A phenylalanine, set in a helix among leucine, valine and isoleucine side chains, is the most distinctive residue of this site on a DUF4325 domain-containing protein from Enterobacterales. Polar residues, several of them lysines, border this hydrophobic patch.

Target: MSNVNIKLPRGDLASRRLAIPRRYQIEEAINGSNTVFLDLSEVESISESYADELFGVLTVKYGHEAVLQKVKISGAPKSVVKNIAIVIQRRKNEMLKKSVSVGSSFSYLATC

Starting minibinder, 84 residues: MSEEEEKTAVEAVYFAAGKMSEEEKKKFAERALRVYRKMQKRGLGKGNEEFAFLLGIIVVQILKEKPKMSDDEIIEAFKKFLSD

Structure prediction before any mutation:
């Protein structure tokens, strides 16, 4: 399957616990070499914890490049965009600090 | 390095583009790079990858709604977005 469409719930996305099953949906699609299209048009707000569970954890597991290439968003309000951007960049920076320099193994990110 | 920030802005365009055609994604990416470079020449966003990432996303959102907005208008809209 080449494309997977997921519509996020209406309203305020606040609970990290509720983000977990959505993250698993996205992971299944990524592992199947699918592109995931997230429709955020009914989302009014997203907490940093929900955004981190959904996008931040994916960034740690797959790397920011793969996440940005395989996961696409649409319809997100500007405040939601800010929180998504914050968590992705935060996790990218954490990974870069761990890497320190060239030759550091990217294999610790390849768990398959 | 400005090269890394430019890559980040392009990645952000592709992330925010949704189901746009590849041709449209490339056009939006080229536009985002042009806007980014103008802002960088004005001393804005140097060495700041979060700035570049947000810029790429916001350029896509603006151009989807207002495809004829000028670079300077986009710059002012983005500056307002950052201050909000």
């Amino acid at each position: 399957m080449s494309n997977v469409n997921i519509k996020l719930p209406r309203g305020d996305l606040a609970s990290r616990r509720l983000a977990i099953p959505r993250r698993y949906q996205i992971e299944e699609a990524i592992n199947g070499s699918n592109t995931v299209f997230l429709d955020l048009s009914e989302v009014e707000s997203i907490s940093e914890s929900y955004a981190d569970e959904l996008f931040g954890v994916l960034t740690v597991k797959y790397g920011h490049e793969a996440v940005l290439q395989k996961v696409k968003i649409s319809g997100a309000p500007k405040s939601v965009v800010k929180n998504i951007a914050i968590v992705i960049q935060r996790r990218k920076n954490e990974m870069l600090k761990k890497s320190v320099s060239v030759g550091s193994s990217f294999s610790y990110l390849a768990t398959c | 390095m400005s090269e890394e920030e430019e890559k980040t802005a392009v990645e952000a365009v592709y992330f925010a583009a949704g189901k746009m055609s590849e041709e449209e994604k490339k056009k939006f990416a080229e536009r985002a790079l042009r806007v980014y470079r103008k802002m960088q020449k004005r001393g804005l966003g140097k060495g700041n990858e979060e700035f570049a990432f947000l810029l790429g996303i916001i350029v896509v959102q603006i151009l989807k709604e207002k495809p004829k907005m000028s670079d300077d208008e986009i710059i002012e809209a983005f500056k307002k977005f950052l201050s909000d």

All structures and binding outcomes here come from computation, not measurement.

The binder meets the target with its first, third and fourth helices and a loop. Each candidate is made from the working design, the best so far, and compared with it.

## Candidate 1

After L to D at position 82, does binding go down?

Prediction: yes, it goes down. In the binder's fourth helix, leucine and aspartate both only graze target K82. The new negative charge makes no salt bridge, and the contacts leave the decline unexplained.

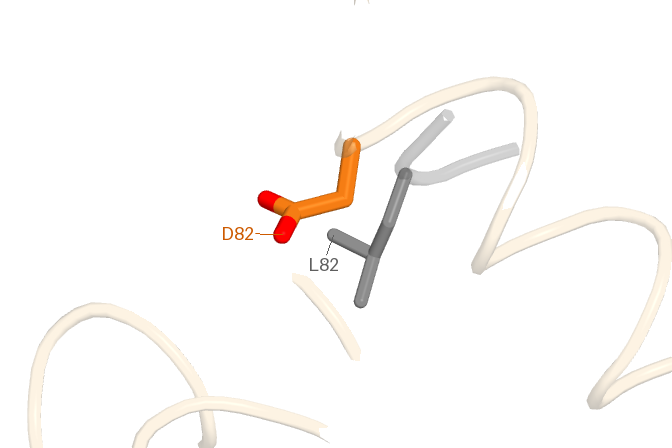
L to D at binder position 82, with the old side chain gray and the new one orange; target residues, blue in these close-ups, are too distant to appear. Each close-up shows one of several predicted models, with close polar atoms joined by dashes; the text goes by what most predictions agree on, which may be fewer bonds.

## Candidate 2

Suppose the working design acquires F to W at position 15. Which way does binding move?

Prediction: sharply downward, most likely. F15, in the binder's first helix, nestles against target F55, L68, V71, I73 and I84, and forms a backbone-to-backbone hydrogen bond with I73. Tryptophan reaches target I88 and hydrogen-bonds to the V71 backbone, but gives up the F55 and V71 packing and the I73 bond. Binder E11, K19 and F53 also lose contacts, suggesting that the larger ring fits poorly.

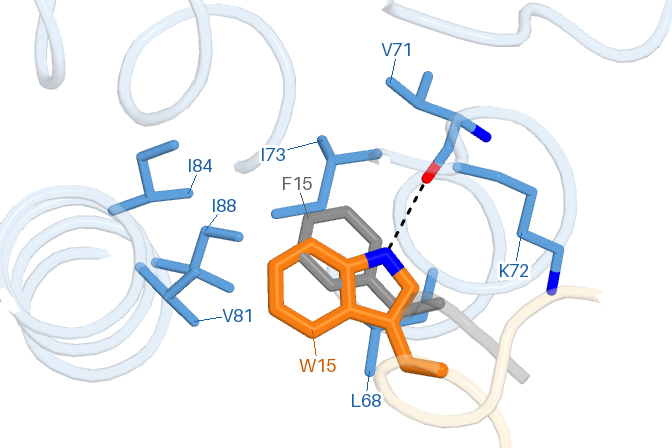
F to W at position 15, with target L68, V71, I73, I84 and I88.

## Candidate 3

Is L to F's neighbor in chemistry and a better fit: does F to L at position 15 improve binding?

Prediction: no, it is a large step backward. The model cannot place this binder with confidence. Leucine is hydrophobic but smaller, so the patch probably needs phenylalanine's size and flat shape as well.

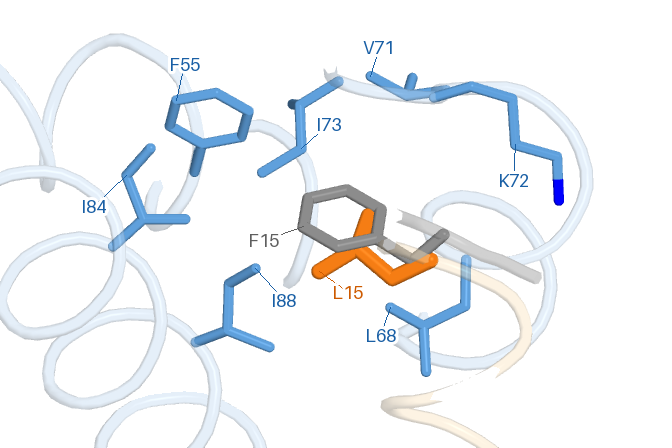
F to L at position 15, with target F55, L68, V71, I73 and I84.

## Candidate 4

Would K to F at position 7, I to L at 58, F to L at 81 and L to M at 82 be preferred for engaging the target?

Prediction: no, the working design binds better. Binder position 7 loses its salt bridge to target E65. The other three keep their contacts with target K78 or K82, and binder Q61 gains one with target V81. The lost charge pair is a plausible cause, though no substitution is isolated.

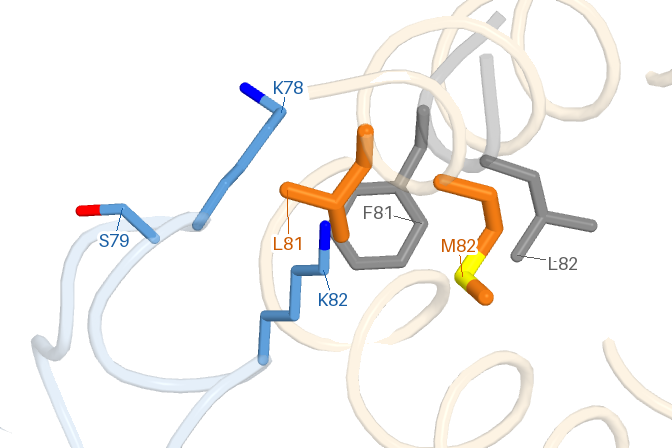
F to L at position 81 and L to M at 82, with target K78, S79 and K82.

## Candidate 5

After E to K at position 65, does the binder hold the target more or less avidly?

Prediction: more avidly, it seems. Neither residue at this position in the binder's third helix touches the target steadily, so contacts do not explain the gain. Binder K65 joins the working design.

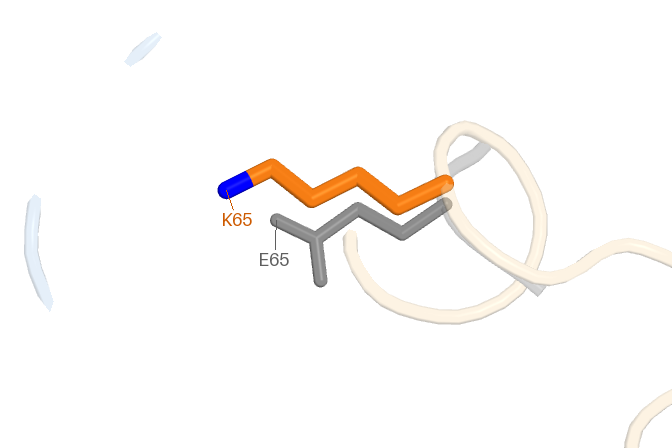
E to K at binder position 65, with no target residue near enough to draw.

## Candidate 6

If the binder carries E to L at position 50, does binding get stronger?

Prediction: no, it weakens greatly. E50, in the binder's third helix, rests against target Q89. With leucine the binder docks differently, and L50 meets target L68, I73, I84 and A85. That is largely the patch used by binder F15, so the new hydrophobic group may be favoring a competing arrangement.

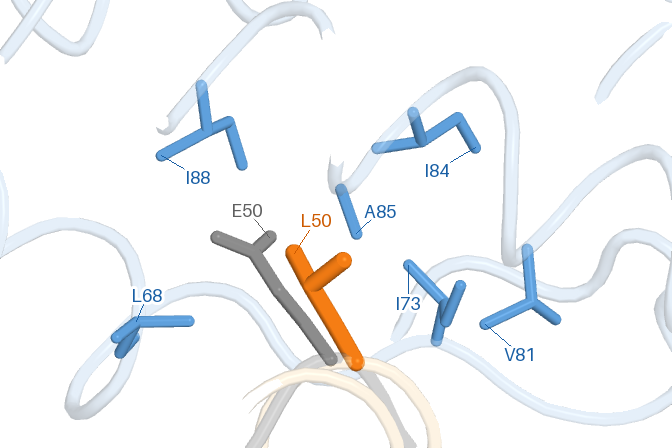
E to L at position 50, the old binder overlaid on the new pose, with target L68, I73, I84 and A85.

## Candidate 7

Does binding drop after K to Y at position 19?

Prediction: yes, it drops. In the loop after the binder's first helix, both residues hydrogen-bond to target N5 and lie against target F37. The aromatic ring adds no new partner, and the contacts offer no reason for the loss.

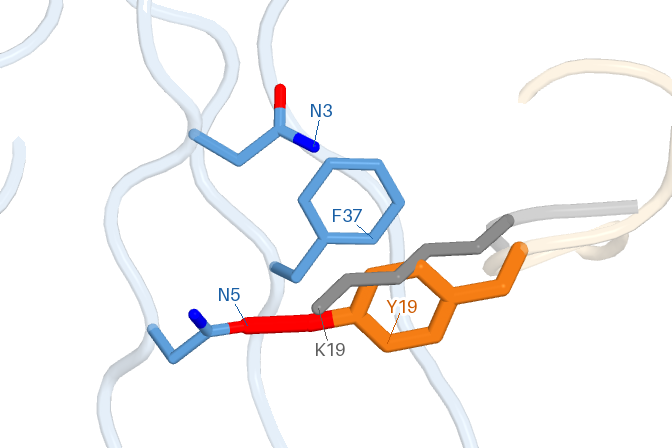
K to Y at position 19, with target N3, N5 and F37.

## Candidate 8

Imagine K to R at position 19, M to L at 20, Y to L at 36 and S to E at 83. Where does binding go?

Prediction: upward, most likely. Binder R19 keeps the contacts with target N5 and F37, while the other three positions have no stable contact before or after. Elsewhere, binder T8 gains a hydrogen bond to target K92. No single substitution can claim the credit, and all four are carried forward.

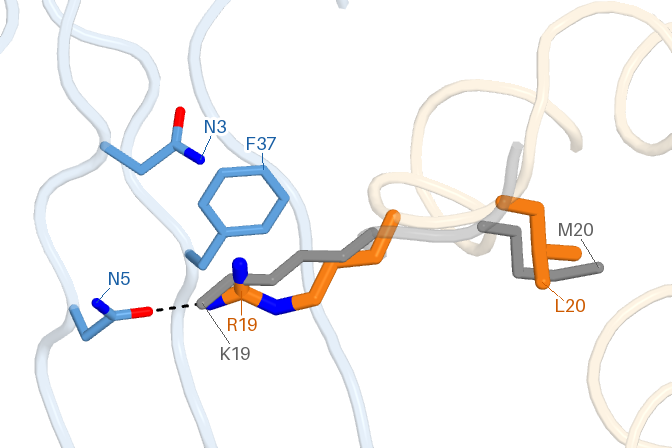
K to R at position 19 and M to L at 20, with target N3, N5 and F37.

## Candidate 9

Do F to P at position 15, A to S at 16, E to S at 50 and F to K at 53 improve on the working design?

Prediction: no, they are a major setback, and no reliable pose emerges. Binder F15 loses its ring, as does F53, which lay against target L68, A85, I88 and Q89. Proline also disrupts helices, and lysine brings charge to a mostly nonpolar surface. Any of these could contribute.

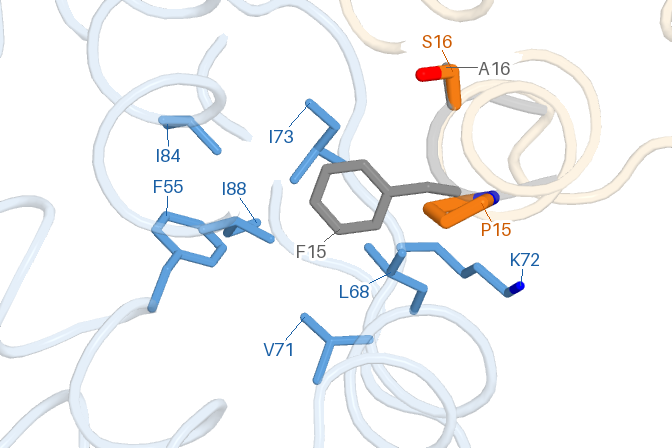
F to P at position 15 and A to S at 16, overlaid on the earlier pose, with target F55, L68 and I73.

## Candidate 10

In the present working design, would E to L at position 50 be preferred?

Prediction: yes, it binds better. Binder L50 retains the contact with target Q89 and adds A85 and I86, nonpolar partners that suit leucine. Binder E49 gains a hydrogen bond to Q89, while F53 loses touch with it. L50 is kept. Only the four substitutions of candidate 8 separate this from candidate 6, so the effect of leucine appears to depend on its background.

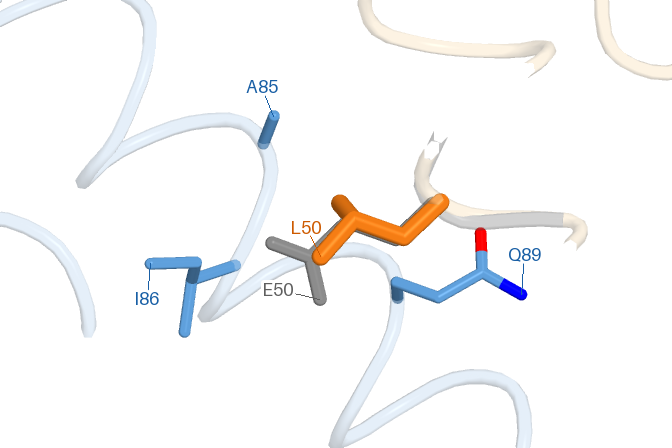
E to L at position 50, with target A85, I86 and Q89.

## Candidate 11

With F to E at position 15, G to K at 18, R to E at 19 and F to L at 53, is binding more or less avid?

Prediction: far less avid, it seems, and the binder's placement is uncertain. Burying glutamate in the hydrophobic patch should be costly, but the simultaneous changes to the loop and F53 prevent assigning blame.

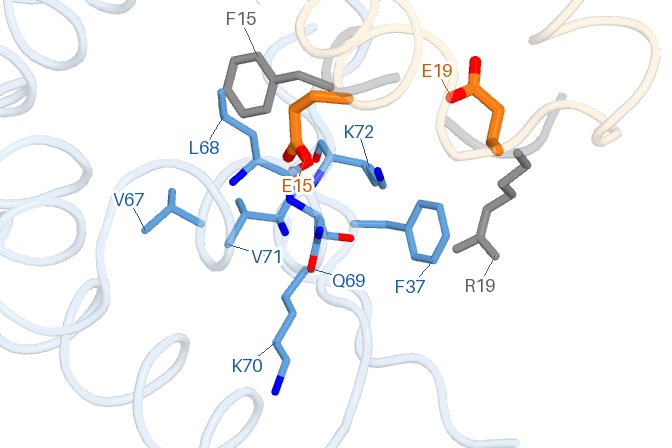
F to E at position 15 and R to E at 19, overlaid on the earlier pose, with target F37, L68, V71 and K72.

## Candidate 12

Does E to F at position 4 make binding stronger?

Prediction: no, much weaker. Binder E4, which began in a salt bridge with target K92, by now only brushes it, and phenylalanine finds no lasting partner. Losing a nearby opposite charge may matter, but so faint a contact hardly explains the size of the drop.

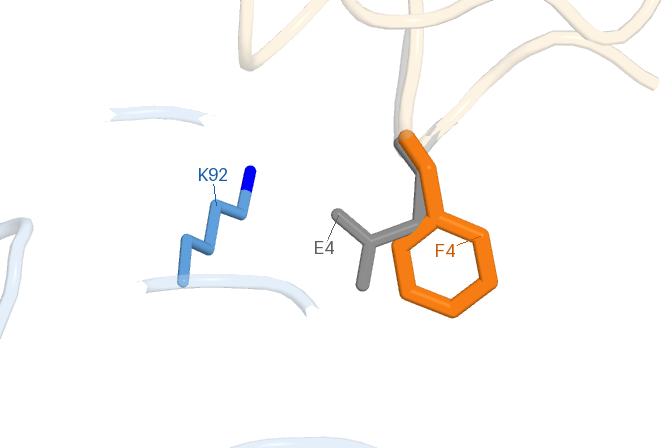
E to F at position 4, with target K92.

## Candidate 13

After R to N at position 19, does binding fall?

Prediction: no, it stays about level. Asparagine still lies against target F37 but loses the hydrogen bond to N5. At target Q89, the binder's E49 bond goes and its F53 contact returns. Neither the N5 bond nor a positive charge here seems essential. The working design keeps R19.

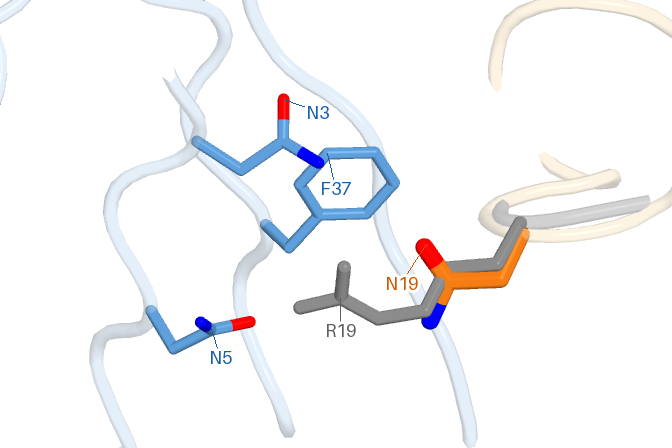
R to N at position 19, with target N3, N5 and F37.

## Candidate 14

Given E to P at position 4, E to A at 49, I to T at 58 and F to Y at 81, which way does binding move?

Prediction: downward, most likely. Binder position 49 loses its salt bridge to target K92 and its hydrogen bond to Q89, and positions 4 and 58 lose light contacts. Binder Y81 still lies against target K78 and K82 and hydrogen-bonds to both backbones. The lost polar pairings may outweigh that, though their share is unknown.

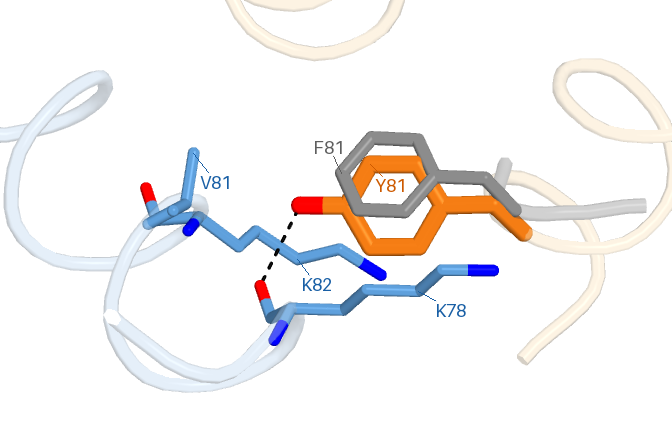
F to Y at position 81, with target K78, V81 and K82.

## Candidate 15

Is G to K at position 18 an improvement?

Prediction: no, it is a long step back. G18, in the binder's loop, skims target F37 and K72. With lysine the pose changes and this position has no steady contact. The loop may need glycine's small size or backbone freedom.

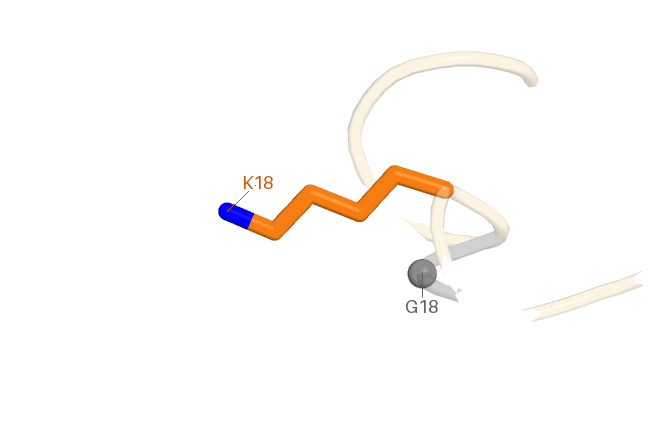
G to K at position 18, the old binder overlaid on the new pose, with no target residue close enough to draw.

## Candidate 16

Would K to S at position 7 be preferred for engaging the target?

Prediction: no, the working design binds far better. The salt bridge from the binder's first helix to target E65 disappears, and in a different pose S7 hydrogen-bonds to target K78. The charge pair, also lost in candidate 4, probably helps orient the binder.

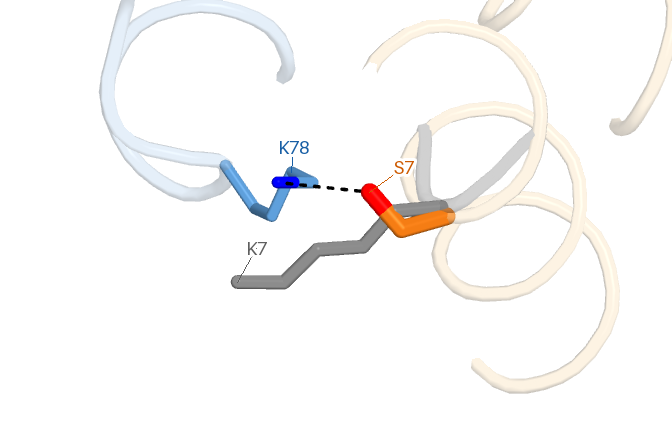
K to S at position 7, the old binder overlaid on the new pose, with target K78.

## What the target asks of a binder

The best design is candidate 10, predicted to bind far better than the start, with a confidently modelled interface. It carries R19, L20, L36, L50, K65 and E83.

Final sequence: MSEEEEKTAVEAVYFAAGRLSEEEKKKFAERALRVLRKMQKRGLGKGNELFAFLLGIIVVQILKKKPKMSDDEIIEAFKKFLED

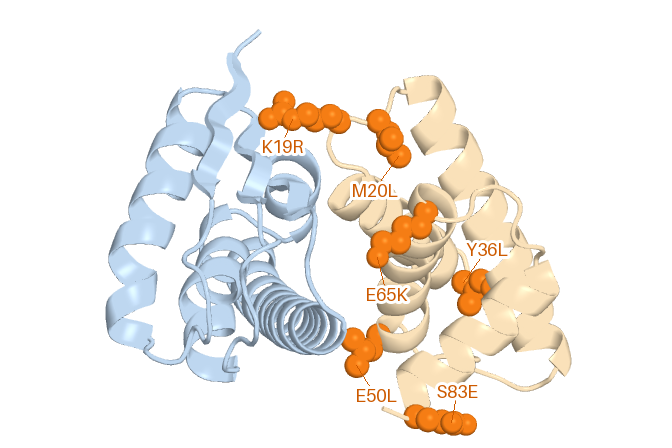
The final complex, target pale blue and binder pale orange, with side chains that differ from the start as orange spheres.

The predictions favor phenylalanine at binder position 15, filling the patch around target F55, L68 and I73. Beside it, nonpolar F53, L54 and I57 cover target L68, V81, A85 and I88, though none was tested alone. Leucine at binder position 50 suits target A85 and I86, but helps only in the later background.

Around this core, the models favor complementary charges: binder K7 with target E65, and binder E49 with target K92. The final model also pairs binder D84 with target K78. Binder position 19 accepts arginine or asparagine against target F37, while tyrosine fares worse than lysine.

The predictions argue against a larger or smaller residue at binder position 15, and against replacing G18, K7 or E4 with the side chains tried. They also favor keeping K65, a reminder that a position without target contacts can still matter.